Designing a minibinder against a four-helix bundle protein

The target is a four-helix bundle protein from unclassified Elusimicrobiota.

Target sequence: METIKELHIFRESENISDSIWKDVLNWDLFCRDTIGKELVNSIDSVNASIAESHSHRSRHGRMHYLYTARGLLFKTLVLVEKASRRELSLVPEVRSAVERLLPHINEYIAQAERAPD

Starting binder: DEDSSSFSDEAMDLLMELIDAVEDGDSSPAAIAEIKAKLLEALNANGFDLDDETLEEFLKAFFQ

Structure prediction before any mutation:
């Protein structure tokens, strides 16, 4: 059985969250209190939903939280793009990491949907 | 896990256009459906393998 520490999508989302946190801390107060807060909450919710899925015994419960994580990842991507258009600084690797996480979550979801249970 | 699966500039622009159209409330269902179709085509050309149902779930979650 794979531990949560071994789950790549959990580690990816955690790393993205840490990077976003550091970048948002450099923004002015207004930006931190508006889009910064939403961005941090969104990526942290991706990470938390992945962890929640891993704790469930049933496929239904696991899939519910994986679908939730995917939706929140799309929200994170939109917020990253909004930050970019408002010229708020993010380390360039953040956007590409968010973009890479989406197909990784999709593949994990596909595998979980096909698994016997 | 390939960089070729990243969002192209076109796909990102279509995603932002879709969000704006849904928020605006003045866009017709047909206009929104056209943007969704173009977005799905662009994303799937880049290997995301998404369908309309998954995109609808994202939009619902986004506006919650």
């Amino acid at each position: 059985m794979e531990t949560i520490k071994e789950l790549h999508i959990f580690r990816e989302s955690e790393n993205i969250s840490d990077s976003i946190w550091k970048d948002v801390l450099n923004w002015d107060l207004f930006c931190r209190d508006t889009i910064g807060k939403e961005l941090v909450n969104s990526i942290d919710s991706v990470n938390a939903s992945i962890a929640e899925s891993h704790s469930h015994r049933s496929r239904h419960g696991r899939m519910h939280y994986l679908y939730t994580a995917r939706g929140l990842l799309f929200k994170t991507l939109v917020l990253v793009e909004k930050a970019s258009r408002r010229e708020l600084s993010l380390v360039p690797e953040v956007r590409s990491a968010v973009e890479r996480l989406l197909p990784h979550i999709n593949e994990y979801i596909a595998q979980a949907e096909r698994a016997p249970d | 896990d390939e960089d070729s699966s990243s969002f192209s500039d076109e796909a990102m622009d279509l995603l932002m256009e879709l969000i704006d159209a849904v928020e605006d409330g003045d866009s017709s269902p047909a206009a929104i459906a056209e943007i969704k179709a173009k977005l799905l085509e662009a994303l799937n050309a880049n290997g995301f393998d998404l369908d309309d149902e998954t995109l609808e779930e994202f939009l619902k979650a986004f506006f919650q």

Every structure and binding outcome here is a computed prediction, not a measurement.

1. What is leucine in place of the binder's Met12 likely to do to binding? Prediction: likely diminish it. In the starting design, Met12 sits in helix 1 and rests against the target's Leu77 and Glu81. With leucine, the binder has no reliable placement, perhaps because a shorter, branched side chain fits less well than flexible methionine. The starting design remains the current lead.

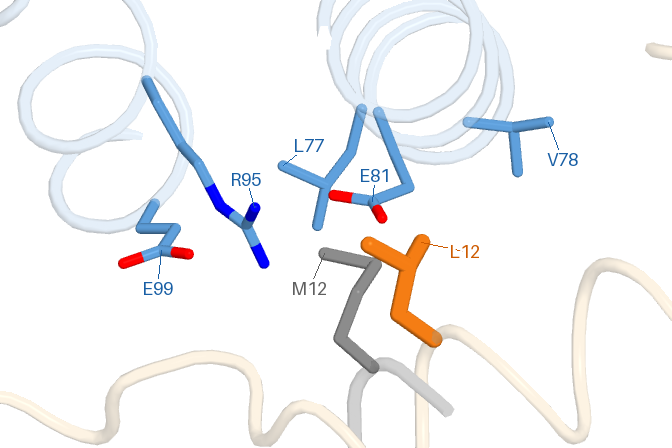
Leucine (orange) in place of Met12 (gray), with target residues including Leu77, Val78 and Glu81 in blue. Only one of the repeated predictions is pictured each time, with dashes for its possible hydrogen bonds; the discussion ignores those that don't recur across predictions.

2. Keep, cut or indifferent: what is the call on arginine in place of the binder's Phe7? Prediction: cut; modelled binding worsens. Phe7 reaches from a loop to the target's Phe74, Leu77 and Leu102. Arginine leaves the binding mode uncertain, plausibly because burying a charge in this hydrophobic patch is costly.

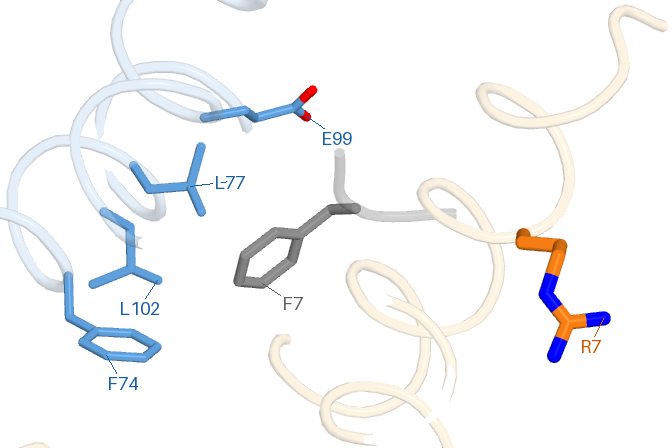
Arginine in place of Phe7, overlaid on the earlier pose beside target Phe74, Leu77 and Leu102.

3. Is asparagine in place of the binder's Phe7 harmful or helpful? Prediction: harmful, apparently. No dependable complex emerges. Asparagine is neutral but polar, so it probably makes a poor substitute for the ring's greasy contact with target Phe74, Leu77 and Leu102.

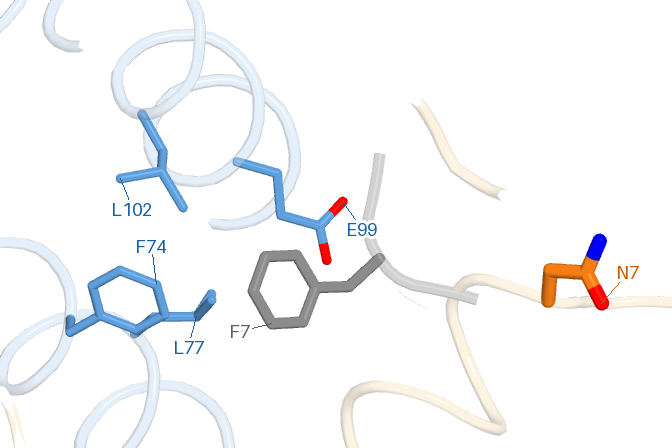
Asparagine in place of Phe7, overlaid on the earlier pose beside target Phe74, Leu77 and Leu102.

4. True or false: relative to the current lead, isoleucine in place of the binder's Thr54 would favor binding? Prediction: false; binding is expected to stay about the same. Thr54, in helix 3, lies against target Arg70. Isoleucine keeps that contact and also reaches target Phe74, as does binder Leu43. The added contact brings no clear benefit, and the mutation is dropped.

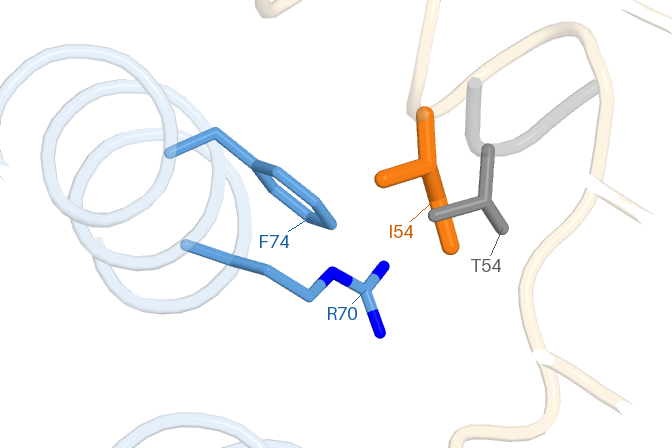
Isoleucine in place of Thr54, with target Arg70 and Phe74.

5. Is lysine in place of the binder's Thr54 likely to make it stickier toward the target? Prediction: no, likely less sticky. The variant cannot be placed with confidence. Lysine would bring a positive charge to where threonine meets target Arg70, so repulsion may explain why it fares worse than uncharged isoleucine.

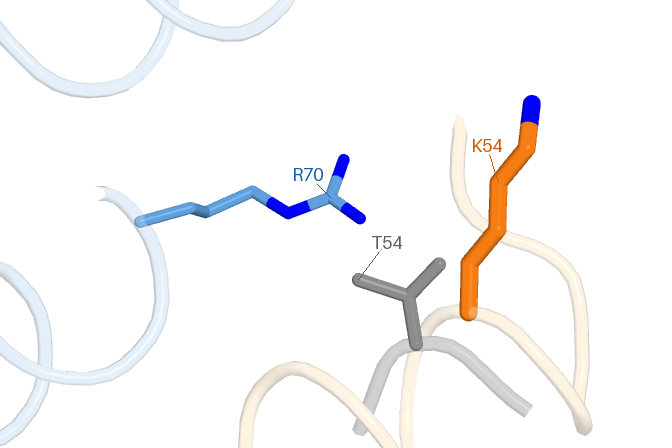
Lysine in place of Thr54, overlaid on the earlier pose beside target Arg70.

6. Is the interaction likely to be reinforced by methionine in place of the binder's Ile19, alanine in place of Glu57 and tyrosine in place of Phe58? Prediction: no, likely undermined. Beforehand, Ile19 in helix 1 only grazes target Val78. In helix 3, Glu57 has no consistent partner, while Phe58 leans on target Phe74 and Lys75. The variant has no trustworthy pose, and the blame cannot be assigned to any one mutation.

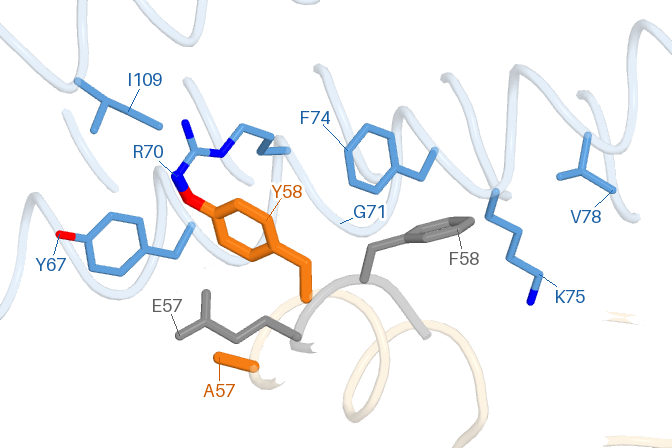
Tyrosine in place of Phe58 and alanine in place of Glu57, with target Tyr67, Arg70, Phe74 and Lys75.

7. What is alanine in place of the binder's Phe7 likely to do to binding? Prediction: likely diminish it. The binder's position becomes uncertain. Alanine is nonpolar, but its methyl group is probably too small to engage the patch formed by target Phe74, Leu77 and Leu102.

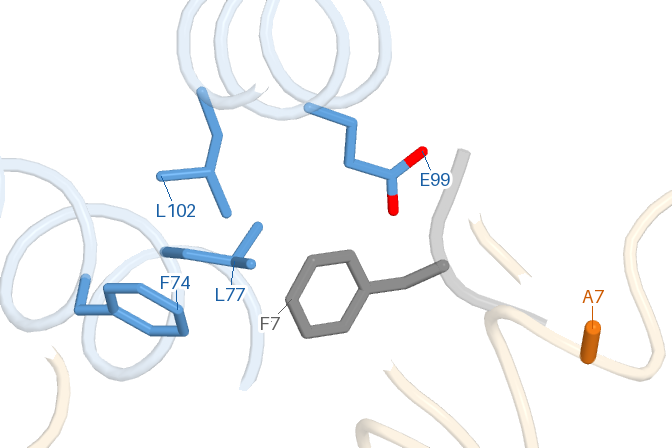
Alanine in place of Phe7, overlaid on the earlier pose beside target Phe74, Leu77 and Leu102.

8. What is the call on serine in place of the binder's Asp3: keep, cut or indifferent? Prediction: indifferent; computed binding is flat. Neither side chain makes lasting contact with the target from this loop position, which may be why the swap matters little. Asp3 stays.

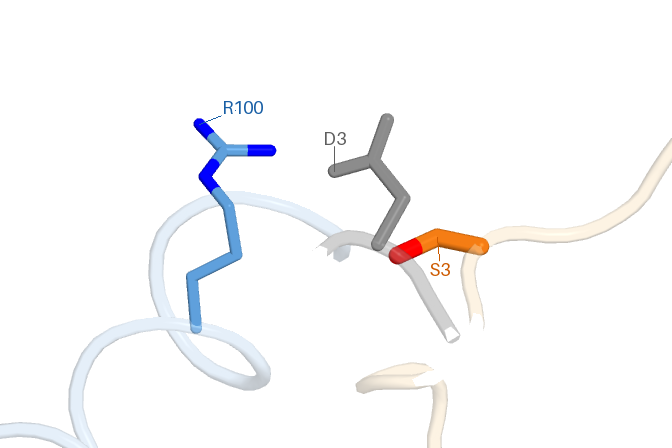
Serine in place of Asp3, with target Arg100.

9. Is it harmful or helpful to put alanine in place of the binder's Leu15, lysine in place of Met16 and leucine in place of Phe62? Prediction: harmful, apparently. Leu15 and Met16 in helix 1 and Phe62 in helix 3 converge on target Val78. Met16 also meets target Glu81, Lys82 and Arg85, and Phe62 meets target Lys75. The variant yields no convincing complex. Thinner hydrophobic cover around Val78 is a plausible cause, though the mutations' effects cannot be separated.

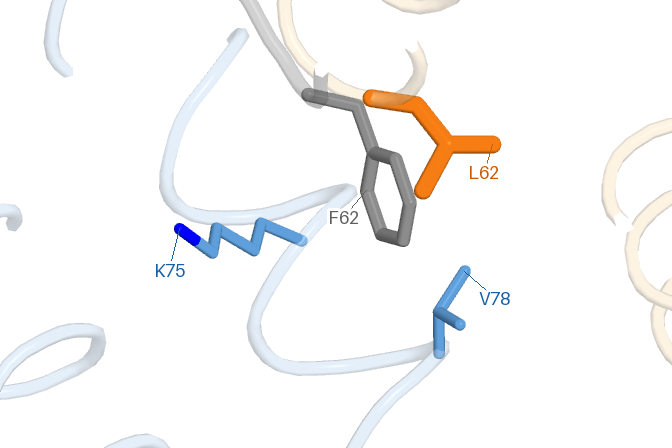
Leucine in place of Phe62, overlaid on the earlier pose beside target Lys75 and Val78.

10. True or false: proline in place of the binder's Phe62 would favor binding? Prediction: false; it is expected to disfavor binding. The ring that lies against target Lys75 and Val78 is gone, and no reliable pose remains. Proline also lacks a backbone amide hydrogen and may distort the end of helix 3.

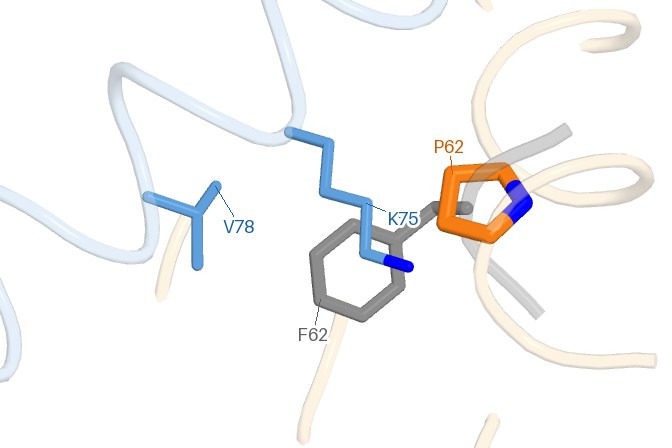
Proline in place of Phe62, overlaid on the earlier pose beside target Lys75 and Val78.

11. Is arginine in place of the binder's Phe62 likely to make it stickier? Prediction: no, likely less sticky. The docking is again uncertain. Phenylalanine can cover target Val78 and the hydrocarbon stem of target Lys75, whereas arginine's positive charge probably suits neither neighbor.

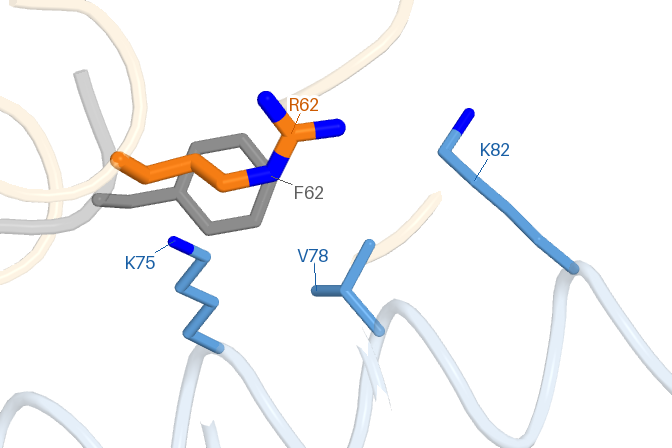
Arginine in place of Phe62, with target Lys75, Val78 and Lys82.

12. Is the interaction likely to be reinforced by alanine in place of the binder's Asp1? Prediction: no, likely left as is. This tip of the chain has no regular target partner before or after. Binder Glu57 picks up contact with target Tyr67, without evident benefit, so the starting design is still the current lead.

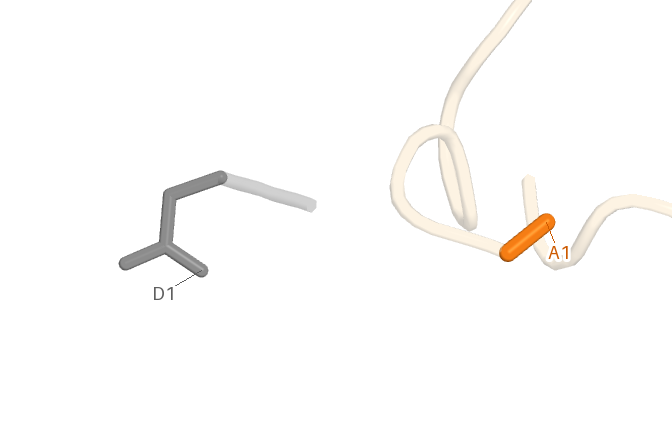
Alanine in place of Asp1, with the old binder overlaid on the new pose and no target residue near enough to draw.

13. What are tryptophan in place of the binder's Phe7, leucine in place of Met12 and valine in place of Glu57 likely to do to binding? Prediction: likely diminish it. Phe7 and Met12 both touch target Leu77 in the current lead, while Glu57 has no settled partner, and the variant's contacts are unclear. Leucine at position 12 is already unfavorable alone, so this says little about tryptophan or valine.

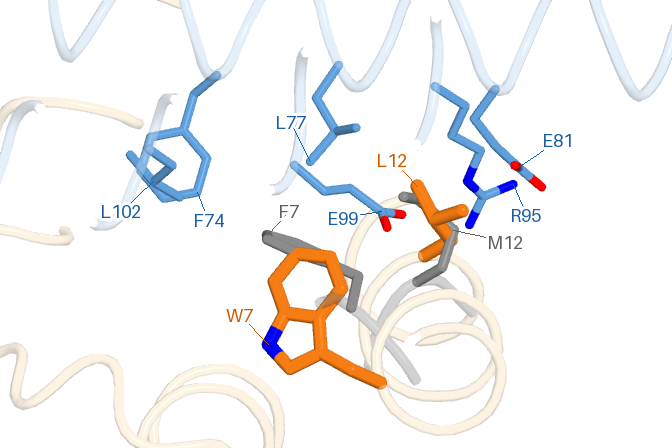
Tryptophan in place of Phe7 and leucine in place of Met12, overlaid on the earlier pose beside target Phe74, Leu77, Glu81 and Leu102.

14. Keep, cut or indifferent: what is the call on aspartate in place of the binder's Phe58? Prediction: keep; modelled binding improves greatly. Phe58 lies against target Phe74 and Lys75, whereas aspartate touches target Phe74 and Arg70 and forms a salt bridge with that arginine. The pose shifts: binder Ser5 gains a hydrogen bond to target Asn106, binder Met12 reaches target Val78, and binder Thr54 meets target Tyr67, while binder Leu50 leaves target Phe74. The charge pair and the new seating probably both contribute. This variant becomes the current lead.

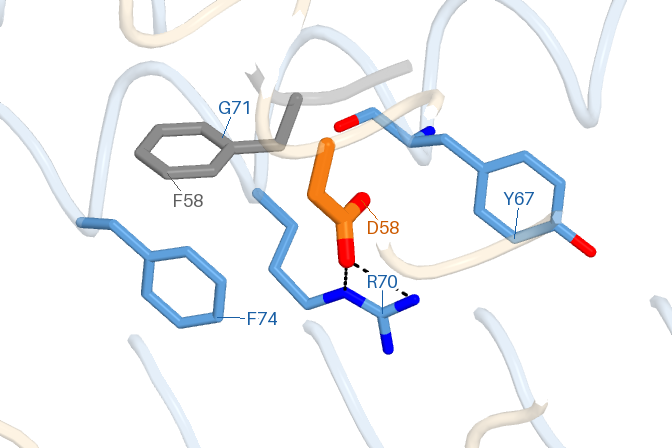
Aspartate in place of Phe58, with the old binder overlaid on the new pose beside target Tyr67, Arg70 and Phe74.

15. Is tryptophan in place of the binder's Asp58 harmful or helpful? Prediction: very harmful, apparently. The binder loses its well-defined placement. Tryptophan cannot form the salt bridge to target Arg70, and its bulk may crowd target Phe74. Asp58 is retained.

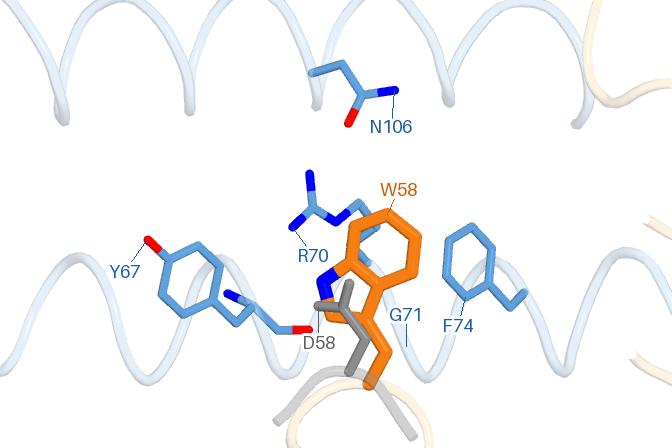
Tryptophan in place of Asp58, overlaid on the earlier pose beside target Tyr67, Arg70 and Phe74.

16. True or false: tyrosine in place of the binder's Ile19, phenylalanine in place of Leu50 and methionine in place of Gln64 would favor binding? Prediction: false; expected binding about matches the current lead. Where Ile19 skims target Val78, tyrosine settles against target Lys75, Val78 and Lys82. Loop residue 50 goes from brushing target Arg70 to resting on it and target Phe74. Terminal Gln64 grazes target Leu72 and Lys75, and methionine only the latter. Binder Asp20 gains a salt bridge to target Lys82, but other contacts vanish, including binder Leu15 with target Val78 and binder Phe48 with target Phe74. Gains and losses may cancel, and these mutations are not kept.

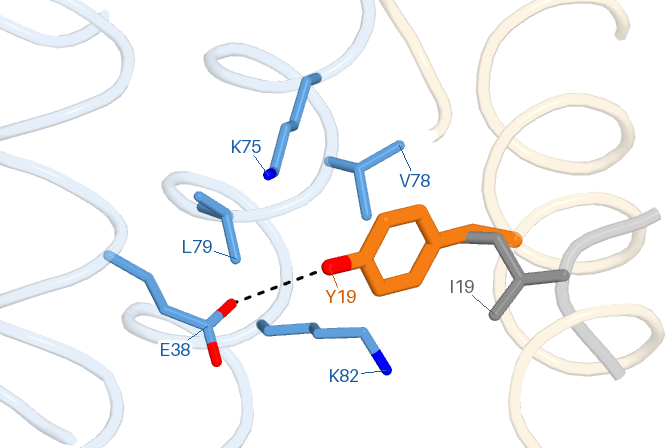
Tyrosine in place of Ile19, with target Lys75, Val78 and Lys82.

17. Are valine in place of the binder's Phe7, isoleucine in place of Met16 and glycine in place of Ala61 likely to make it stickier? Prediction: yes, likely stickier. Val7 keeps target Phe74 and Leu77 but gives up Leu102. Ile16 keeps target Val78 but gives up Glu81 and Arg85. In helix 3, Ala61 sits against target Thr68, whereas glycine only brushes target Thr68, Gly71 and Leu72. Binder Phe62 gains contact with target Gly71, and binder Gln64 gains a backbone hydrogen bond to target Lys75. Shorter side chains may let helix 3 settle closer, but no single mutation can be credited. All three are carried forward.

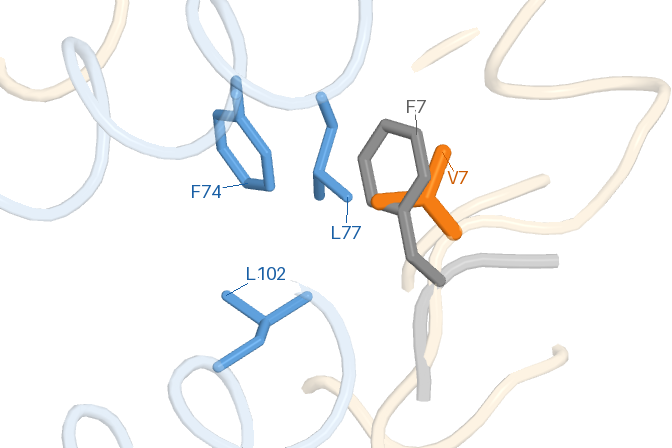
Valine in place of Phe7, with target Phe74, Leu77 and Leu102.

The best design overall carries Val7, Ile16, Asp58 and Gly61. Its interface is modelled with confidence, and it is predicted to bind far better than the start.

Final binder: DEDSSSVSDEAMDLLIELIDAVEDGDSSPAAIAEIKAKLLEALNANGFDLDDETLEEDLKGFFQ

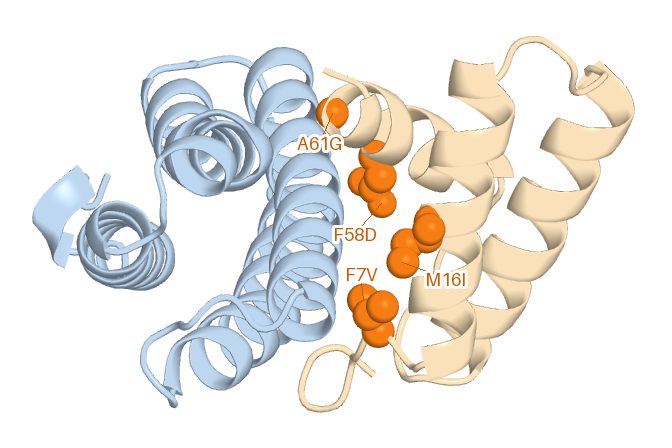
The whole final complex, with the target pale blue, the binder pale orange and side chains that differ from the start as orange spheres.

The predictions favor a binder that covers the target's Phe74, Leu77 and Val78 with hydrophobic side chains, supplied here by binder Val7, Met12, Leu15, Ile16, Leu43, Phe48 and Phe62. Around this core they favor complementary polar groups, above all aspartate at binder position 58, opposite target Arg70. The final model also pairs binder Asp13 with target Arg85 and has hydrogen bonds from binder Ser5 and Gln64 to target Asn106 and Lys75, respectively.

On the binder, position 7 appears to need a nonpolar side chain larger than alanine, with valine sufficing alongside the other final mutations. The predictions prefer methionine to leucine at 12 and phenylalanine to proline or arginine at 62, and accept threonine or isoleucine at 54. They advise against arginine or asparagine at 7, lysine at 54 and a bulky aromatic ring at 58. The mutations tried at 1 and 3 make little difference, and extra contacts alone do not ensure stronger predicted binding.